User: Which surface of the target does this nanobody cover? The target is the IRS-type PTB domain of human Dok-7.

Target sequence: RYALGEVHRFHVTVAPGTKLESGPATLHLCNDVLVLARDIPPAVTGQWKLSDLRRYGAVPSGFIFEGGTRCGYWAGVFFLSSAEGEQISFLFDCIVRGISPTKGPF

Starting nanobody: QLQLVESGGGLVQAGGSLRLSCTASGRARAMGWFRQGPGKEREFVASIRLSDDGTYYADSVKGRFTISRDNAKNTLYLQMNSLKSEDTAVYYCAKSYVYFFEMGDDSPIFYSVWGKGTRVTVSS

In silico complex, binder last:
Amino acid sequence: RYALGEVHRFHVTVAPGTKLESGPATLHLCNDVLVLARDIPPAVTGQWKLSDLRRYGAVPSGFIFEGGTRCGYWAGVFFLSSAEGEQISFLFDCIVRGISPTKGPF
Amino acid sequence: QLQLVESGGGLVQAGGSLRLSCTASGRARAMGWFRQGPGKEREFVASIRLSDDGTYYADSVKGRFTISRDNAKNTLYLQMNSLKSEDTAVYYCAKSYVYFFEMGDDSPIFYSVWGKGTRVTVSS
Repeated sequence: RYALGEVHRFHVTVAPGTKLESGPATLHLCNDVLVLARDIPPAVTGQWKLSDLRRYGAVPSGFIFEGGTRCGYWAGVFFLSSAEGEQISFLFDCIVRGISPTKGPF
Repeated sequence: QLQLVESGGGLVQAGGSLRLSCTASGRARAMGWFRQGPGKEREFVASIRLSDDGTYYADSVKGRFTISRDNAKNTLYLQMNSLKSEDTAVYYCAKSYVYFFEMGDDSPIFYSVWGKGTRVTVSS
């Protein structure tokens, strides 16, 4: 069983200019659901299904994704500043393909 | 850092044609053309998803411009026909590591590697 029930966590900084509150946050990824929670005070600030995203990937200095119309309120473009953008992207790729992230692409 | 090198820009009469080329190396998931006209922000023109050659065009260029690529030459093309004065801009080739489930108008923020641009001037 790959990553089933496993929670992957990344510290990020939410960029200003979206409906999300900007600032330090934690991205949680469990199965095909991603949850963004601000750190202080702790609270869930956004939630998406990977299957409802239009696009995702690593960019310089972070990670970007876009929720499609099926995301409803959470449609739109979101940028997360992080040193781990490539690792986040790799994890998303694994989940999309149904591959365990702990084994990597080898 | 890989660089993209655009070529093929120039001066052309309205109604004319140009073909832009972009030499690119390295891996990508998508490539695109953007342009920046005088006093304007950089705007999307066309993109191609490298997994299946799916394409998407801005409404202002549909039917007139064609994006294509030659994998053997690592080259992206933009064929521009029926040019209008409104097409006057610096044209930029760009490369993305973002996975696109759906093609659509792209913000420049999705593209990580950019060329220096090639100038296209359309005289009336």

Model: It covers a patch of beta strands and the helices beside them. The binder's CDR3 loop pairs its backbone with target R54 and Y56, while several of its side chains gather around target R55. Numbering runs sequentially along each chain, without an antibody scheme. All structures and binding effects here are computed predictions, not experimental findings.

User: Would the variant with Y to W at position 99 bind more weakly than the starting design, or more strongly?

Model: More weakly, the prediction says. Like Y99, W99 pairs with the backbone of target Y56 and rests against that residue. It also reaches target D93 with a hydrogen bond, but binder F101 loses touch with target L53 and V96. The larger ring may gain its contact at a neighbor's expense. The starting design remains the incumbent, the best so far.

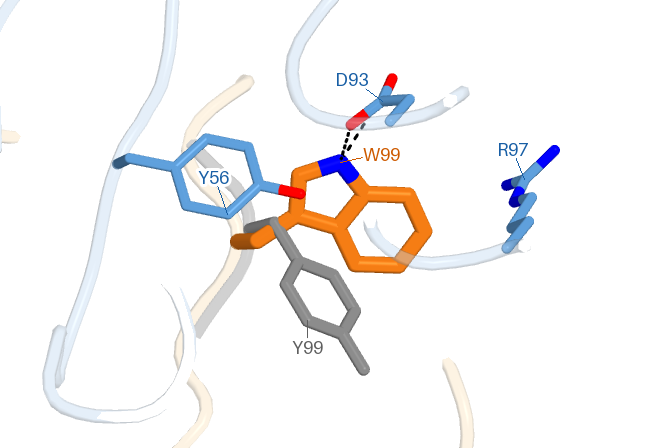
Y to W at position 99, with the old side chain gray, the new one orange, and target Y56, D93 and R97 blue. Throughout, dashed lines are the polar contacts of just the one model drawn; only those that persist from model to model count as bonds in the text.

User: Is V to T at position 98 better, worse, or the same as the incumbent?

Model: Worse, as modelled. V98 lies against target R55, Y56 and G57. Threonine keeps the last two contacts but trades packing on R55 for a hydrogen bond. Other hydrogen bonds appear nearby, while binder E102 loses its salt bridge to target R54. The new polar contacts apparently do not repay those losses.

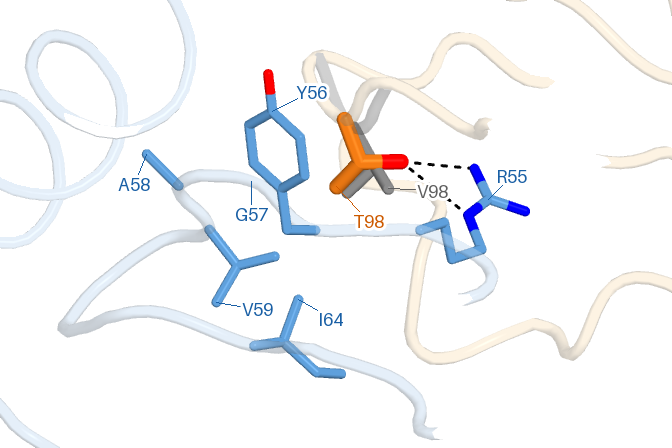
V to T at position 98, beside target R55, Y56 and G57.

User: How does a variant with Y to S at position 97 and E to Q at position 102 fare?

Model: It is predicted to fare worse. Y97 only grazes target G57 and A58, whereas S97 hydrogen bonds to the A58 backbone. Neutral Q102 keeps the backbone pairing with target R54 but gives up the packing and salt bridge. Binder contacts with target G57 and P60 also lapse. The lost charge could matter, but the two mutations cannot be separated here.

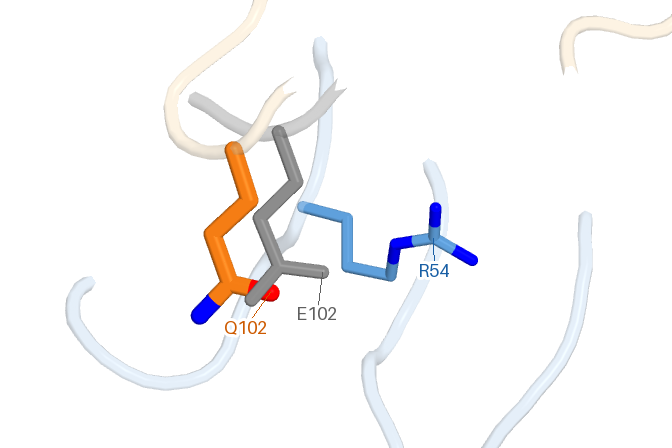
E to Q at position 102, next to target R54.

User: Is D to G at position 53, with S to A at position 112, likely to hurt the interaction?

Model: Yes, the pair is predicted to hurt it. Binder position 53 has no lasting contact with the target in either form, and A112 touches target P60 just as S112 does. The contacts do not explain this result.

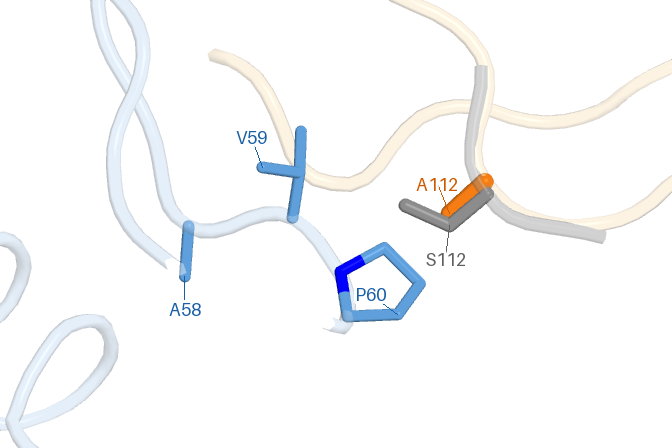
S to A at position 112, near target A58, V59 and P60.

User: What would you expect from Y to M at position 97 together with F to R at position 101?

Model: Expect much stronger binding. M97, like the tyrosine, only brushes target G57 and A58. F101 lies against target L53, R54, Y56 and V96. R101 instead rests on target S51 and hydrogen bonds to the backbones of L50, S51 and L53, keeping the backbone pairing with R54. Carbonyls near a helix end are often free to accept hydrogen bonds, which may suit arginine, though this variant alone cannot divide the credit. It becomes the incumbent, and both mutations carry forward.

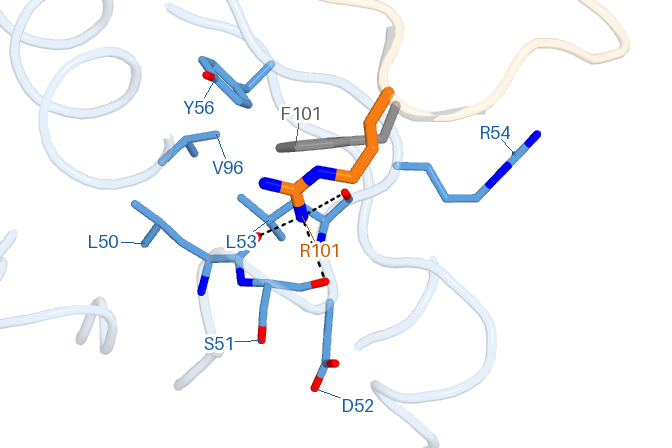
F to R at position 101, among target L50, S51, L53, R54, Y56 and V96.

User: Would F to E at position 100, with F to K at position 110, bind more weakly or more strongly than this incumbent?

Model: Far more weakly, by prediction. In the incumbent, both rings lean on target R55, and F110 also covers target I64, E66 and V77. The variant cannot be placed reliably on the target, so its contacts are unknown. Replacing two rings with charges plausibly removes important packing.

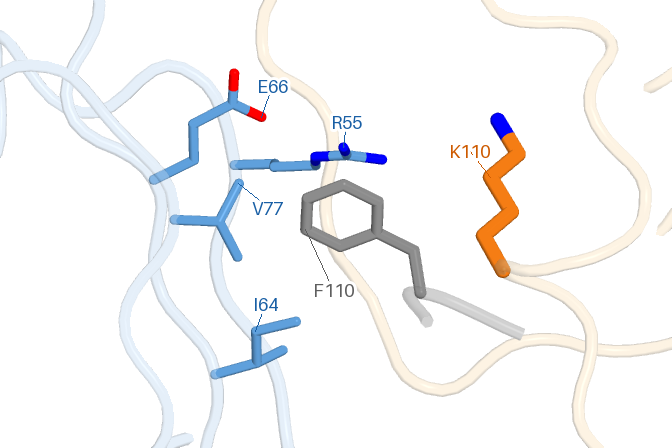
F to K at position 110, with target R55, I64, E66 and V77.

User: Is V to T at position 98, plus Y to G at position 99, better, worse, or the same?

Model: Much worse, as computed. T98 again exchanges packing on target R55 for hydrogen bonding. G99 keeps the backbone bond to target Y56 but has no side chain to lay against it. Some contacts form elsewhere, while others go, including the salt bridge from binder E102 to target R54. Either mutation could contribute.

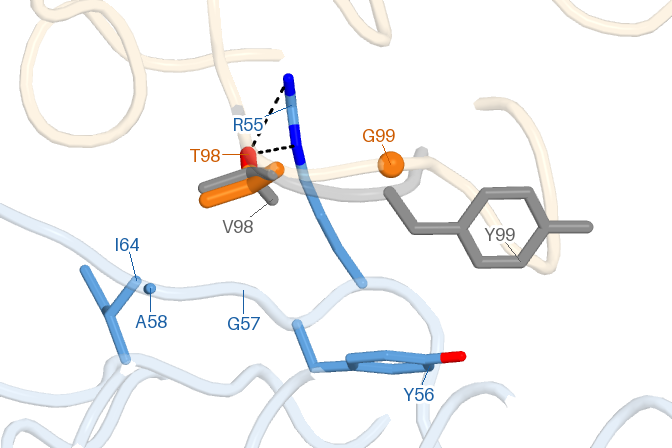
V to T at position 98 and Y to G at position 99, along target R55, Y56 and G57.

User: How does E to Y at position 102, with D to Q at position 105, compare with the incumbent?

Model: It fares worse in the prediction. E102 holds target R54 through backbone pairing, packing and a salt bridge, whereas Y102 hardly meets it. Q105 preserves the backbone hydrogen bond that D105 makes to target R55. That points toward position 102, without isolating it.

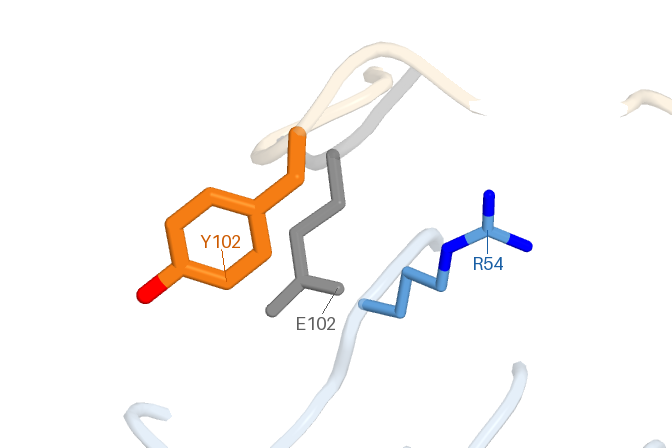
E to Y at position 102, beside target R54.

User: Is Y to G at position 99 likely to hurt on its own?

Model: Yes, the predicted loss is large. The backbone bond to target Y56 survives, but the ring's packing is gone, and binder R101 loses its bond to the target L53 backbone. Glycine may also loosen the loop. Since tryptophan falls short too, tyrosine seems to offer about the right bulk.

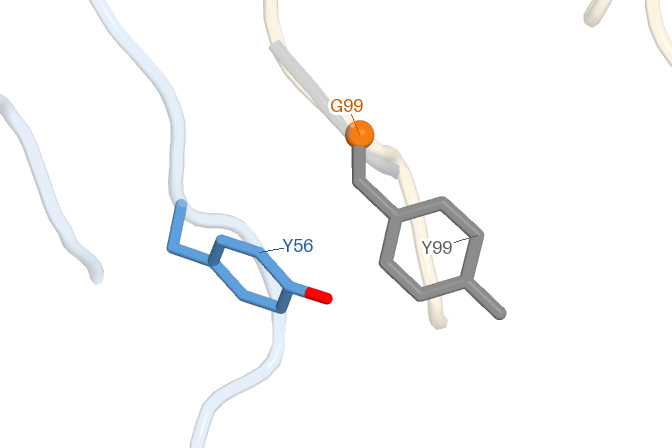
Y to G at position 99, facing target Y56.

User: What would you expect from F to Y at position 100?

Model: Expect slightly stronger binding. Either ring lies against target R55, and aromatic faces generally suit arginine's flat, charged group. The added hydroxyl has no evident partner, so the contacts leave the small gain unexplained. Y100 joins M97 and R101 in the new incumbent.

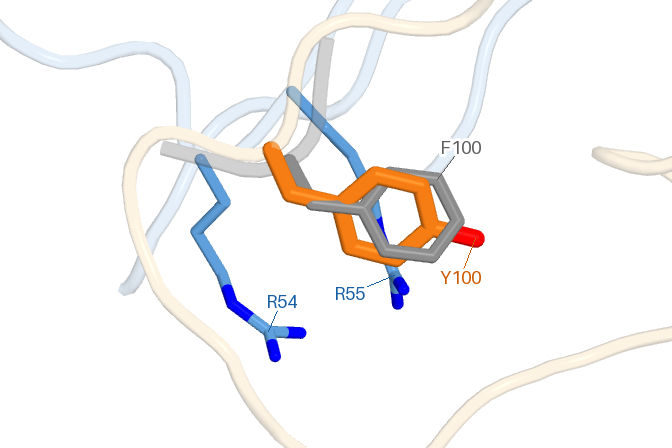
F to Y at position 100, by target R54 and R55.

User: Would Y to F at position 100, with R to F at position 101, bind more weakly or more strongly?

Model: Much more weakly, as modelled. F100 still rests on target R55. F101 returns to target L53, R54, Y56 and V96, giving up arginine's hydrogen bond to the L50 backbone. Reversing position 100 undoes only a slight gain, so most of the loss appears to come from 101. A ring that touches more residues can still be the poorer fit.

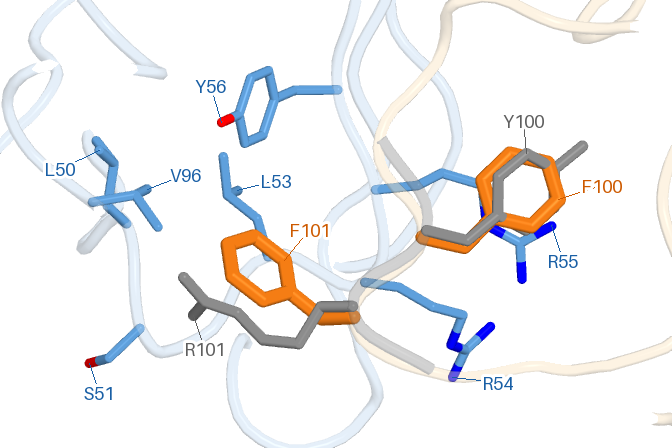
R to F at position 101 and Y to F at position 100, with target L50, L53, R54, R55, Y56 and V96.

User: Is Y to E at position 100, with I to D at position 109, better, worse, or the same?

Model: Far worse, by prediction. E100 still lies against target R55 but forms no salt bridge, despite the opposite charge. I109 sits on target I64, which D109 scarcely reaches. Losing the ring and placing a carboxylate beside a hydrophobic residue are both plausible costs.

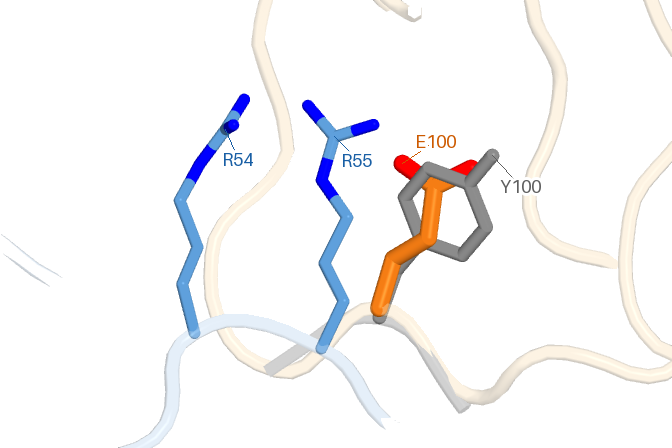
Y to E at position 100, near target R54 and R55.

User: How does Y to F at position 100 fare alongside R to G at position 101?

Model: It is predicted to fare much worse. F100 stays on target R55, and G101 still pairs with the target R54 backbone, but arginine's contacts with target L50 and S51 vanish. Given the small effect of position 100 alone, position 101 seems to need a hydrogen-bonding side chain, which neither glycine nor phenylalanine supplies.

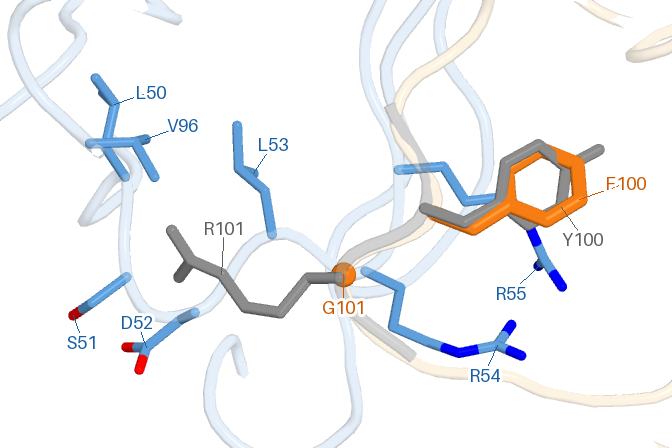
R to G at position 101 and Y to F at position 100, with target L50, S51, R54 and R55.

User: Is Y to W at position 99, combined with F to Q at position 110, likely to hurt?

Model: Yes, severely, according to the prediction. The incumbent sets Y99 against target Y56, and F110 against target R55, I64, E66 and V77. No dependable arrangement emerges for the variant. W99 is already unfavorable in the starting design, and removing the ring at 110 may add to the damage.

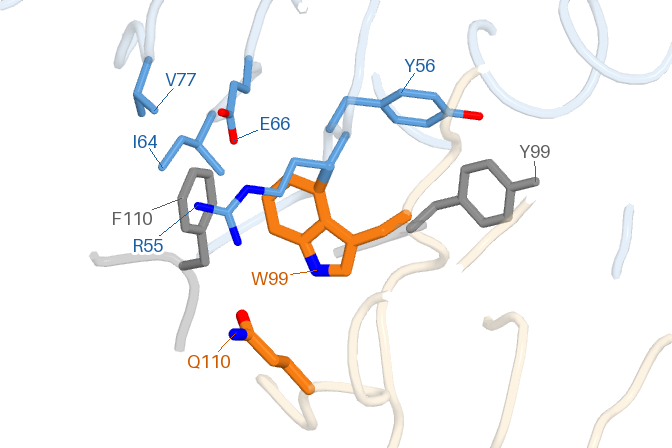
Y to W at position 99 and F to Q at position 110, with target R55, Y56, I64, E66 and V77.

User: What would you expect from R to Q at position 101 with F to Y at position 110?

Model: Expect a slight gain in binding. Q101 keeps the bonds to the target L50 and R54 backbones, adds one to the L53 backbone, and touches V96 in place of S51. Its amide donates hydrogen bonds, so a positive charge seems unnecessary. Y110 stays on target R55 and I64, loses contact with V77, and hydrogen bonds to E66. Neither mutation can take the credit alone, and both enter the incumbent.

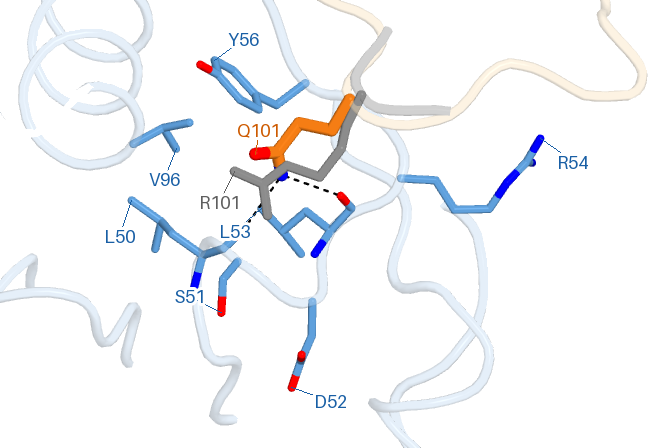
R to Q at position 101, among target L50, S51, L53, R54 and V96.

User: Would M to Y at position 97 bind more weakly than the incumbent, or more strongly?

Model: Far more weakly, the prediction says. M97 only skims target G57 and A58, yet with tyrosine restored the binder has no trustworthy placement. The contacts do not explain this. Methionine might help the loop hold its shape, but that is an inference.

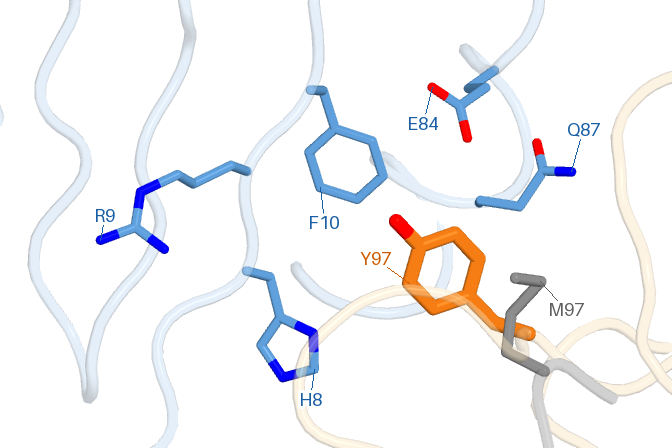
M to Y at position 97, with the old binder laid onto the new pose and target H8, R9, F10, E84 and Q87 drawn.

User: Which design comes out best overall?

Model: The one carrying M97, Y100, Q101 and Y110. It is predicted to bind far better than the start, and its interface is modelled with confidence.

Final sequence: QLQLVESGGGLVQAGGSLRLSCTASGRARAMGWFRQGPGKEREFVASIRLSDDGTYYADSVKGRFTISRDNAKNTLYLQMNSLKSEDTAVYYCAKSMVYYQEMGDDSPIYYSVWGKGTRVTVSS

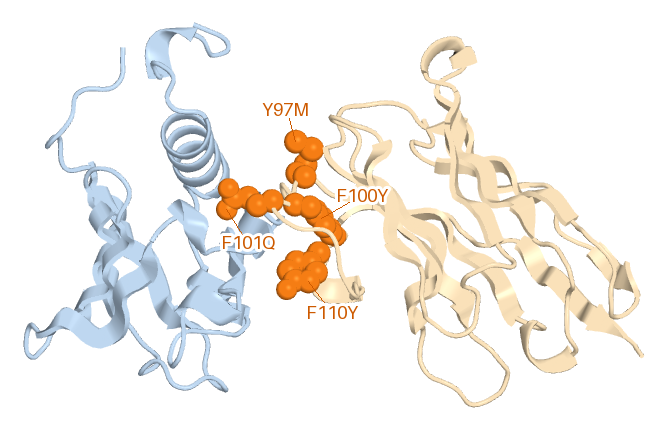
The whole final complex, with the target pale blue, the binder pale orange, and side chains that differ from the start as orange spheres.

User: What does this target want from a binder?

Model: The predictions favor a loop whose backbone pairs with target Y56 through position 99, and with target R54 through 101 and 102. Along that stretch, they favor valine at 98, tyrosine at 99, and an aromatic ring at 100 against target R55, with tyrosine slightly ahead. Position 101 does best with a donor, glutamine or arginine, that reaches the backbone around target L50. Methionine is preferred over tyrosine at 97 despite little direct contact.

The case for E102, hydrophobic I109 and an aromatic ring at 110 is less direct, because those positions change only in paired mutations. Salt bridges from binder R29 to target D93 and from binder D106 to target R55 are present but untested.

The predictions argue against glycine at 99 or 101, tryptophan at 99, phenylalanine at 101 and threonine at 98. They also caution against charges at 100, 109 and 110, where the favored side chains pack against target R55 or I64.